# Recognizing an aromatic patch with a basic rim

A surface that places greasy side chains beside positive charges poses a double problem: a partner must cover the first without stranding the second away from water or a countercharge. The site studied here, on a bacterial protein kinase domain-containing protein, was of this kind, with aromatic rings on loops and helices bordered by lysine and arginine.

Target sequence: MIILKDEDFVGKGNERACYIHPEDKNKAIKITYENNNRKESKQTKLEVNYYKELEKRRMINFKHLPKYFGEVKTDKGAGFVVELIRDFDGEVSKTFEYYLKKDGVLKYKKELEEYKQYFLDNCIIFNYGMMPKNILLRKNSETDFDLVLIDGLGDVSYFTLPNKIPYFARKRINRRWDKFIKKYL

The starting minibinder had 69 residues and faced the site with two helices and an N-terminal loop.

Starting sequence: MDDDKSNEENLEELIKMVEAVMEEQLDELRKLEDPEERKEQLEKIIRMLEEAAEFFRDVYEDYEKEEEQ

Here is the predicted structure of the unmutated complex.
Amino acid sequence: MIILKDEDFVGKGNERACYIHPEDKNKAIKITYENNNRKESKQTKLEVNYYKELEKRRMINFKHLPKYFGEVKTDKGAGFVVELIRDFDGEVSKTFEYYLKKDGVLKYKKELEEYKQYFLDNCIIFNYGMMPKNILLRKNSETDFDLVLIDGLGDVSYFTLPNKIPYFARKRINRRWDKFIKKYL
Amino acid sequence: MDDDKSNEENLEELIKMVEAVMEEQLDELRKLEDPEERKEQLEKIIRMLEEAAEFFRDVYEDYEKEEEQ
């Protein structure tokens, strides 16, 4: 049982909170708050199940996703452990939204293309929860950056069978990517 | 991951998967006795069919693009 401290709080989304792991500062714990009845978040179940699918594939390239370390129980609820994305200076990486407002999109064209290609090469499905505030820009150096998706992984649709076939998965990825670009960039 | 399959092979693989999933969904409907559970299962099947139709419409459009140069 992991005990979470308020000082380790990183941030909160709609249904989840994120804490620095008390035993490893390079890991984060995502927990879901249940209102009444202690029900698990549908979003959390979808994300955990998708990571389990990636584990079955024995995926080793996590350049654009946090590494996944499994489910845990905490004093604040059930959750799961992922990599805490940090810049080379040790600070928690800022959102892509922050850098877009500061620098504009043109500076990050290379990073966006590498990020898109990662999902295509690995047939990794993202949903419409992928938006600039749910993407971090990790600074590996002053000039070497990676985009990392921290929310919006997996598919929430009712017809997901095509995702199991690389040709169709890539068509879906390209369509969703085009909508992401049009809406946010 | 195996990317050498033709469009016809990819579509045939998908068709087999759709057939299996639809049979499972229909079997689940047949087993449900509670009217509210049956209604929920029907709604799930309807939404899945609607999304499948949109997907196959996209496939149809791809065949039309391949006929153009």
């Amino acid at each position: 049982m992991i005990i979470l401290k308020d000082e380790d709080f990183v941030g909160k989304g709609n249904e989840r909170a994120c804490y620095i792991h008390p035993e490893d500062k390079n890991k984060a714990i995502k927990i879901t708050y249940e209102n009444n009845n202690r029900k698990e978040s549908k979003q959390t179940k979808l994300e955990v199940n998708y990571y389990k699918e990636l584990e079955k594939r024995r995926m080793i390239n996590f350049k654009h996703l946090p590494k996944y370390f499994g489910e845990v129980k905490t004093d604040k609820g059930a959750g799961f452990v992922v990599e805490l994305i940090r810049d080379f200076d040790g600070e928690v990486s800022k959102t892509f939204e922050y850098y877009l407002k500061k620098d504009g999109v043109l500076k990050y064209k290379k990073e966006l293309e590498e990020y898109k290609q990662y999902f295509l090469d690995n047939c990794i499905i993202f949903n419409y929860g992928m938006m600039p505030k749910n993407i971090l820009l990790r600074k590996n150096s002053e000039t070497d950056f990676d985009l990392v998706l921290i929310d919006g992984l997996g598919d929430v649709s009712y017809f997901t069978l095509p995702n199991k076939i690389p040709y169709f998965a890539r068509k879906r990825i390209n369509r969703r990517w085009d909508k992401f670009i049009k809406k946010y960039l | 991951m195996d990317d050498d399959k033709s469009n016809e092979e990819n579509l045939e693989e998908l068709i087999k998967m759709v057939e299996a999933v639809m049979e499972e969904q229909l079997d689940e409907l047949r087993k449900l006795e509670d009217p509210e559970e049956r209604k929920e299962q029907l709604e799930k099947i309807i939404r899945m069919l609607e999304e499948a139709a949109e997907f196959f419409r996209d496939v149809y459009e791809d065949y039309e693009k391949e006929e153009e140069q």

Nothing was measured at the bench; all structures and binding outcomes were predicted by a model. Every replacement was made in the binder, and residues numbered above 100 belong to the target.

## Helix 2, from the rim to the patch

The first trial made p.Asp58Thr in helix 2, which by the model's account likely had no real effect on binding. Aspartate had formed a salt bridge with target Arg175, whereas threonine only grazed Lys171 and Arg175. That bridge seemed dispensable, perhaps because water competes well for surface charges. The starting design remained the running best.

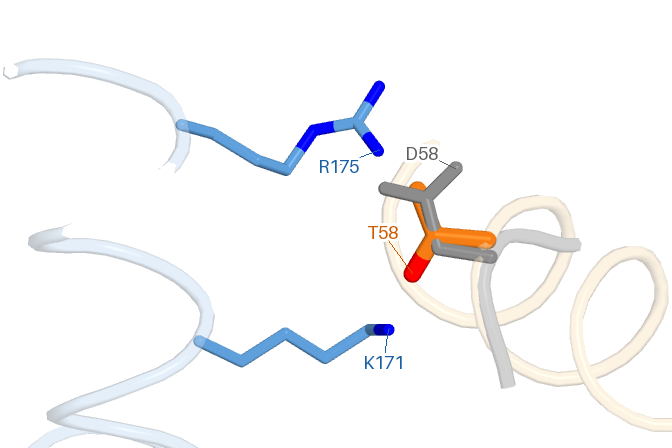
The p.Asp58Thr replacement beside target Lys171 and Arg175, with the old side chain gray, the new one orange and target residues blue. Here and below, any dashes link polar atoms that lie close in one sampled model; the description keeps to bonds found in a majority of the models.

Together, p.Arg47Asp and p.Ala52Leu in helix 2 appeared beneficial to predicted binding. Arg47 had rested against target Tyr158, while Asp47 found no lasting partner; Leu52 touched Phe159 as alanine had. Binder Met17 also spread onto Phe159, Pro162 and Phe168, although other helix 1 contacts lapsed. Both replacements were carried forward, their separate effects unresolved.

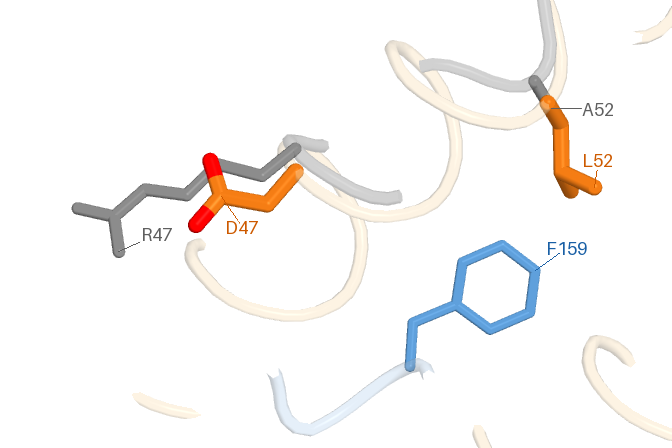
The p.Ala52Leu and p.Arg47Asp replacements with target Phe159, the old binder laid onto the new pose.

Introducing p.Phe55Asp brought a steep decline in predicted binding. The helix 2 phenylalanine had lain against target Pro162, Phe168 and Lys171, and without it the binder could not be placed reliably. A small, charged side chain was presumably a poor substitute for a ring covering nonpolar surface.

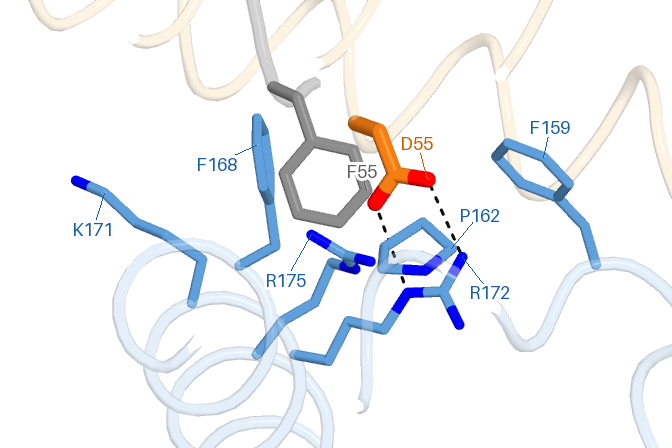
The p.Phe55Asp replacement among target Phe159, Pro162, Phe168 and nearby basic residues.

## Around target Tyr167 and Phe159

As far as modelled binding went, p.Asn10Met in helix 1 was strongly detrimental. Asparagine had touched target Tyr167, and methionine reached Phe168 as well. Elsewhere, however, binder Met48 left Phe159, Val59 left Tyr167, and Lys65 approached the like-charged Lys171. The longer side chain may have disturbed the seating of helix 2.

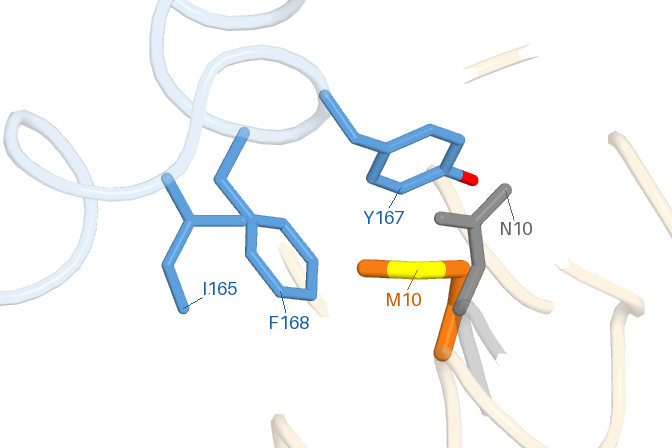
The p.Asn10Met replacement near target Ile165, Tyr167 and Phe168.

According to the model, the reversion p.Leu52Ala likely enhanced binding. Alanine still met target Phe159, while binder Val21 gained Leu161 and Val59 moved from Tyr167 to Phe168, suggesting a better fit with less bulk. This new running best differed from the start only by p.Arg47Asp, which was therefore favorable alone, plausibly because an acid suited the basic site.

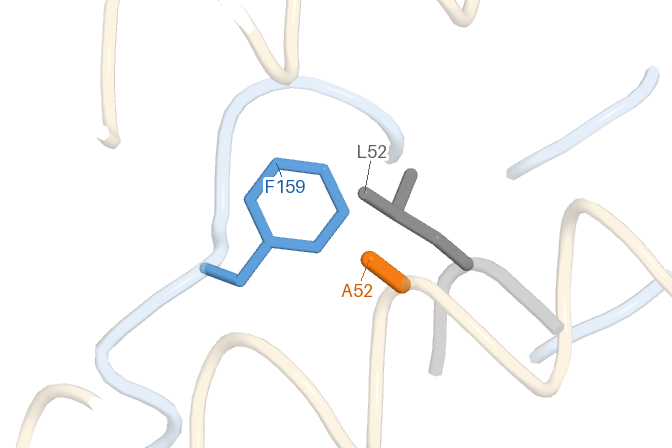
The p.Leu52Ala replacement beside target Phe159.

The combination of p.Asn10Tyr and p.Asp58Glu appeared highly detrimental to computed binding. Asn10 had adjoined target Tyr167, and Asp58 had leaned on Lys171 while pairing with Arg175. With both enlarged, no dependable arrangement emerged, so the contacts could not apportion the loss.

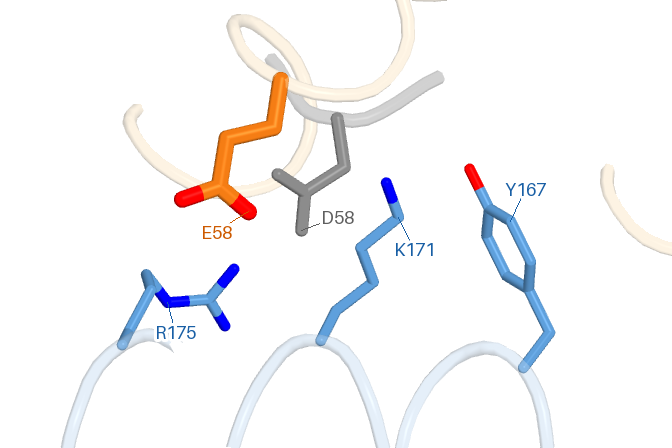
The p.Asp58Glu replacement with target Tyr167, Lys171 and Arg175, the variant laid onto the earlier pose.

Making p.Asn10Tyr alone gave a sharp fall in predicted binding. The bound position again became uncertain once the small amide beside target Tyr167 gave way to a bulky ring. Tyrosine was thus sufficient for such a loss, leaving the effect of Glu58 unknown.

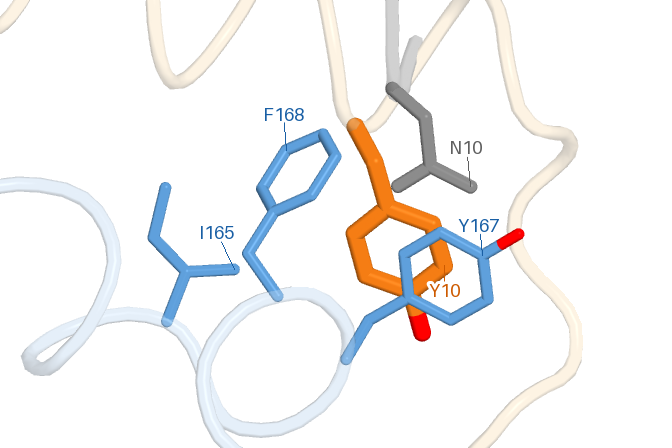
The p.Asn10Tyr replacement near target Ile165, Tyr167 and Phe168.

For expected binding, p.Met1Trp with p.Ala52Ile was severely detrimental. Met1, in the terminal loop, had only brushed target Pro166 and Arg170, while Ala52 had sat against Phe159. The variant yielded no trustworthy complex. Crowding by branched isoleucine would fit the earlier preference for alanine, but tryptophan could also have contributed.

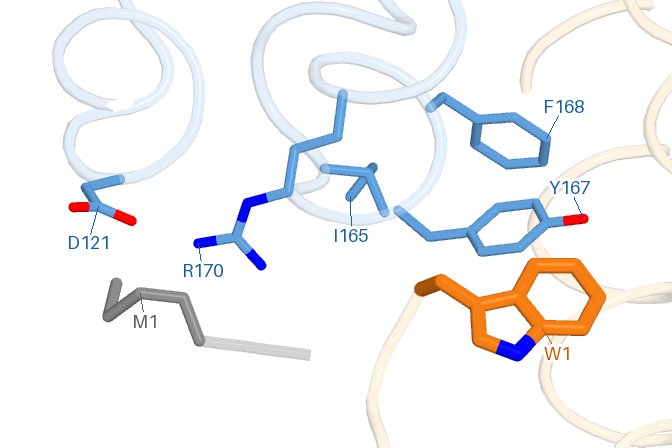
The p.Met1Trp replacement with target Asp121, Ile165, Tyr167, Phe168 and Arg170, the variant laid onto the earlier pose.

From what the model said, p.Asn10Phe with p.Val59Ile likely diminished binding greatly. Position 10 exchanged target Tyr167 for Ile165 and Phe168, while Ile59 in helix 2 kept valine's contact with Phe168. Binder Val18 gained Phe159, but Glu51 lost its hydrogen bond to Ser157. The result echoed other enlargements of Asn10, although neither replacement was isolated.

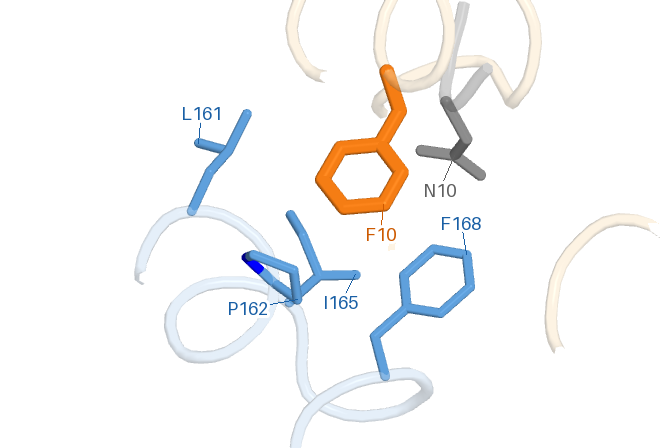
The p.Asn10Phe replacement with target Leu161, Pro162, Ile165 and Phe168, the old binder laid onto the new pose.

## The middle of helix 2

The paired replacements p.Glu54Asp and p.Asp58Glu appeared very damaging to modelled binding. Both original acids had formed salt bridges with target Arg175, and the variant had no well-defined placement. Since charge was unchanged, side-chain reach or aspartate's weaker helix preference may have mattered.

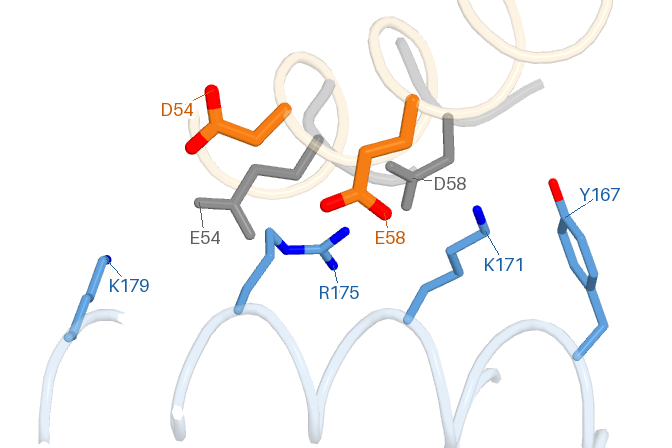
The p.Asp58Glu and p.Glu54Asp replacements with target Tyr167, Lys171, Arg175 and Lys179, the variant laid onto the earlier pose.

Introducing p.Glu54Ala with p.Phe55Trp produced no appreciable shift in predicted binding. Alanine still touched target Arg175 but gave up the salt bridge. Tryptophan preserved phenylalanine's contacts with Phe159, Pro162, Phe168 and Arg172, adding a hydrogen bond to the Phe168 backbone. A larger aromatic seemed tolerable in this pairing, but the running best stood.

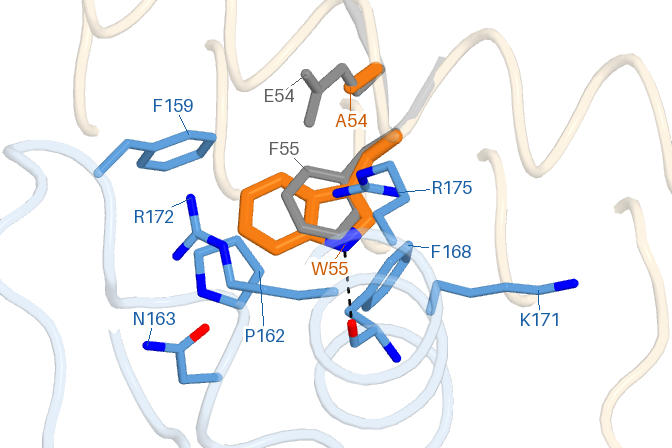
The p.Phe55Trp and p.Glu54Ala replacements amid target residues including Phe159, Pro162, Phe168, Arg172 and Arg175.

In terms of computed binding, p.Ala52Tyr with p.Phe55Trp was strongly detrimental. Both original residues had contacted target Phe159, and the model could not settle the variant on the site. Because Trp55 had just been tolerated, crowding by Tyr52, alone or against the tryptophan, was the likelier cause.

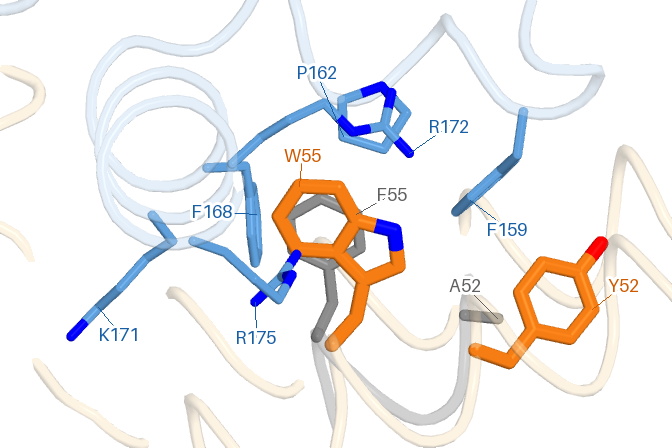
The p.Phe55Trp and p.Ala52Tyr replacements with target Phe159, Pro162, Phe168 and nearby basic residues.

The model indicated that p.Glu54Gly likely enhanced binding. Glycine surrendered the salt bridge and scarcely reached target Arg175. Meanwhile, binder Leu14 and Val18 gained Phe159 and Glu13 gained Phe168, as some helix 2 contacts disappeared. Removing the side chain may have let helix 1 engage the aromatic patch more fully. This became the running best.

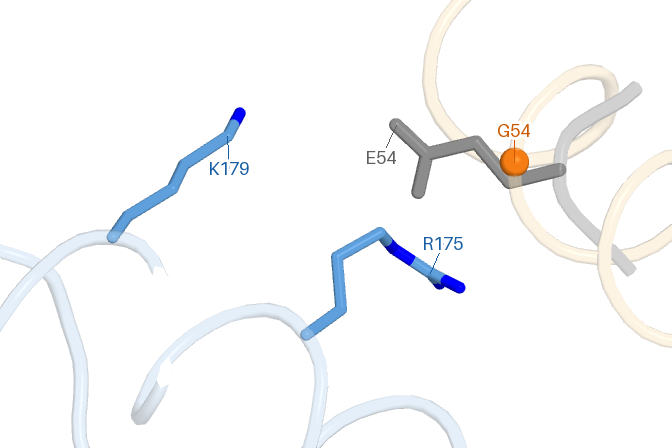
The p.Glu54Gly replacement near target Arg175 and Lys179.

## Around target Phe168

In helix 1, p.Glu13Leu with p.Ala20Ile appeared beneficial to predicted binding. Glu13 had lain against target Ile165 and Phe168, and leucine retained only Phe168; position 20 had no persistent target contact before or after. Exchanging a charge for hydrocarbon beside a ring offered a plausible explanation, though an indirect contribution from Ile20 remained possible. Both were kept.

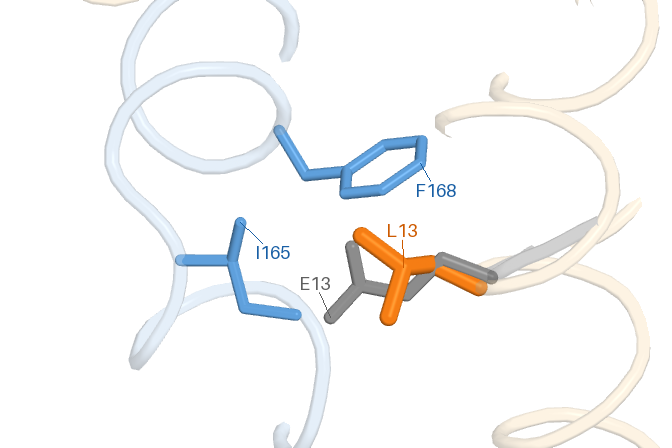
The p.Glu13Leu replacement beside target Ile165 and Phe168.

Putting p.Asn10Tyr and p.Phe55Asp into this design led to a decline in modelled binding. Tyr10 added target Phe168 to the existing Tyr167 contact. Asp55 formed salt bridges with Arg172 and Arg175 but abandoned Phe159, Pro162 and Phe168. Each replacement had been unfavorable alone, and the new ion pairs apparently did not make up the cost.

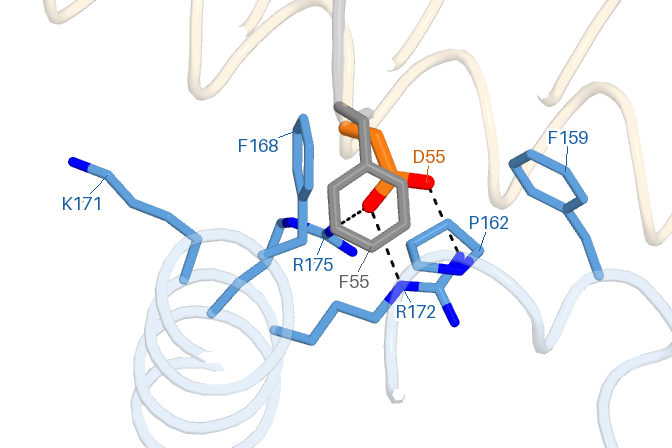
The p.Phe55Asp replacement with target Phe159, Pro162, Phe168, Lys171, Arg172 and Arg175.

## The edges of the interface

As far as predicted binding went, p.Asp2Phe was essentially neutral and was not retained. Asp2 had touched target Pro166 and paired with Arg170, whereas phenylalanine held no consistent contact. These interactions of the binder's terminal loop probably contributed little.

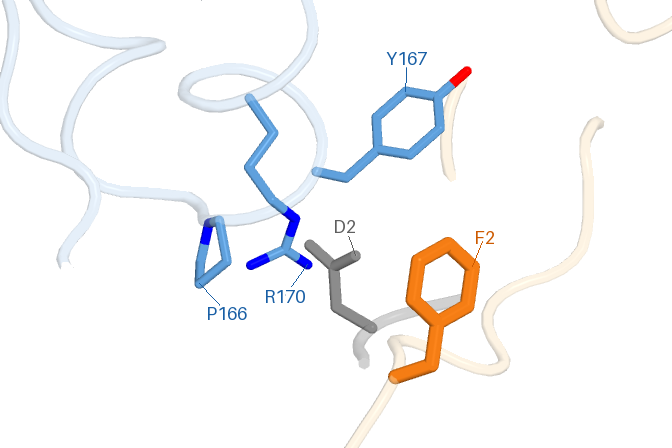
The p.Asp2Phe replacement with target Pro166, Tyr167 and Arg170.

By the model's reckoning, p.Asp47Asn with p.Ala52Leu likely weakened binding greatly. Asp47 had by now settled against target Ser157 and Tyr158, hydrogen bonding to the latter's backbone; asparagine kept the Tyr158 interactions. Leu52 still met Phe159, but binder Leu14 and Val18 lost that ring, and Glu51 lost its salt bridge to Arg176. Added bulk, lost charge or both could have been responsible.

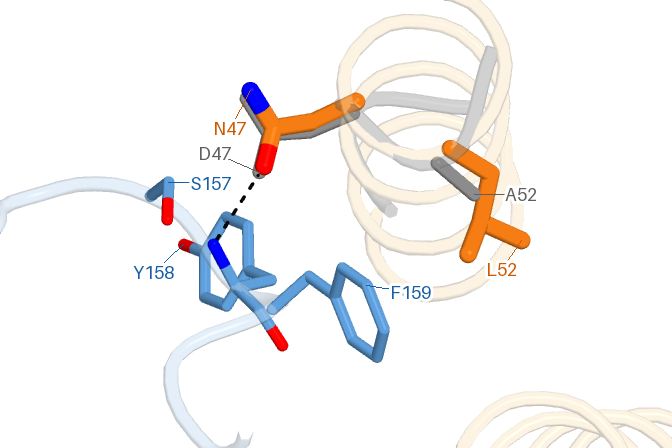
The p.Asp47Asn and p.Ala52Leu replacements beside target Ser157, Tyr158 and Phe159.

The replacement p.Asp62Tyr, late in helix 2, appeared highly detrimental to computed binding. Aspartate had hydrogen bonded to target Tyr167 and formed a salt bridge with Lys171, and the variant lacked a credible bound arrangement. A large neutral ring presumably could not fill the compact carboxylate's role.

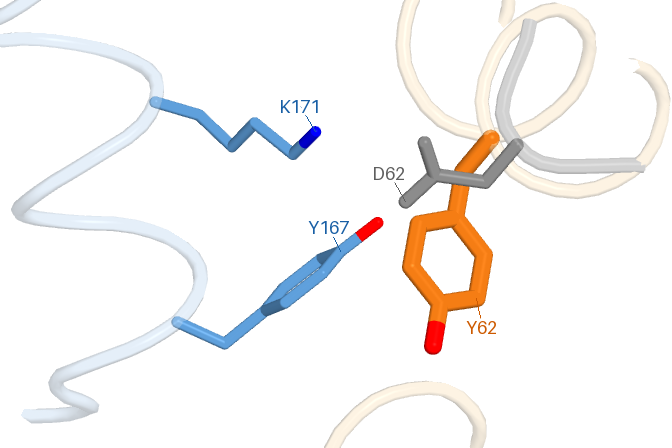
The p.Asp62Tyr replacement with target Tyr167 and Lys171, the variant laid onto the earlier pose.

## The interface as a whole

The overall best design carried p.Glu13Leu, p.Ala20Ile, p.Arg47Asp and p.Glu54Gly. It was predicted to bind far better than the start, with a confidently modelled interface.

Final sequence: MDDDKSNEENLELLIKMVEIVMEEQLDELRKLEDPEERKEQLEKIIDMLEEAAGFFRDVYEDYEKEEEQ

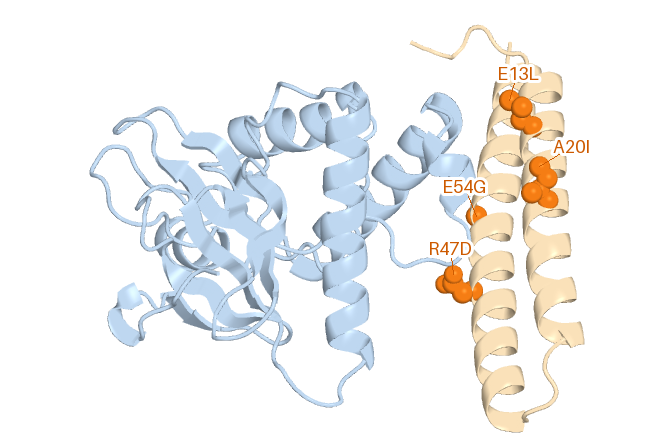
The final complex, with the target pale blue, the binder pale orange and side chains that differ from the start as orange spheres.

The predictions favored a nonpolar center over target Phe159, Leu161, Pro162 and Phe168. Binder Leu13, Leu14, Met17, Val18, Val21 and Met48 supplied it, together with an aromatic ring at position 55 and a small alanine at 52. Around it they favored well-placed acids: Asp47 beside target Tyr158, Glu51 facing Arg172 and Arg176, and Asp62 joining Tyr167 and Lys171. Glu51 and most of the aliphatic residues were never varied, so their roles rested on modelled contacts alone.

Not every salt bridge mattered: those from binder positions 2 and 58 seemed expendable, and glycine was preferred to glutamate at 54. The changes to avoid, on these predictions, were enlarging Asn10 or Ala52, exchanging the ring at 55 for an acid, and exchanging the acid at 62 for a ring.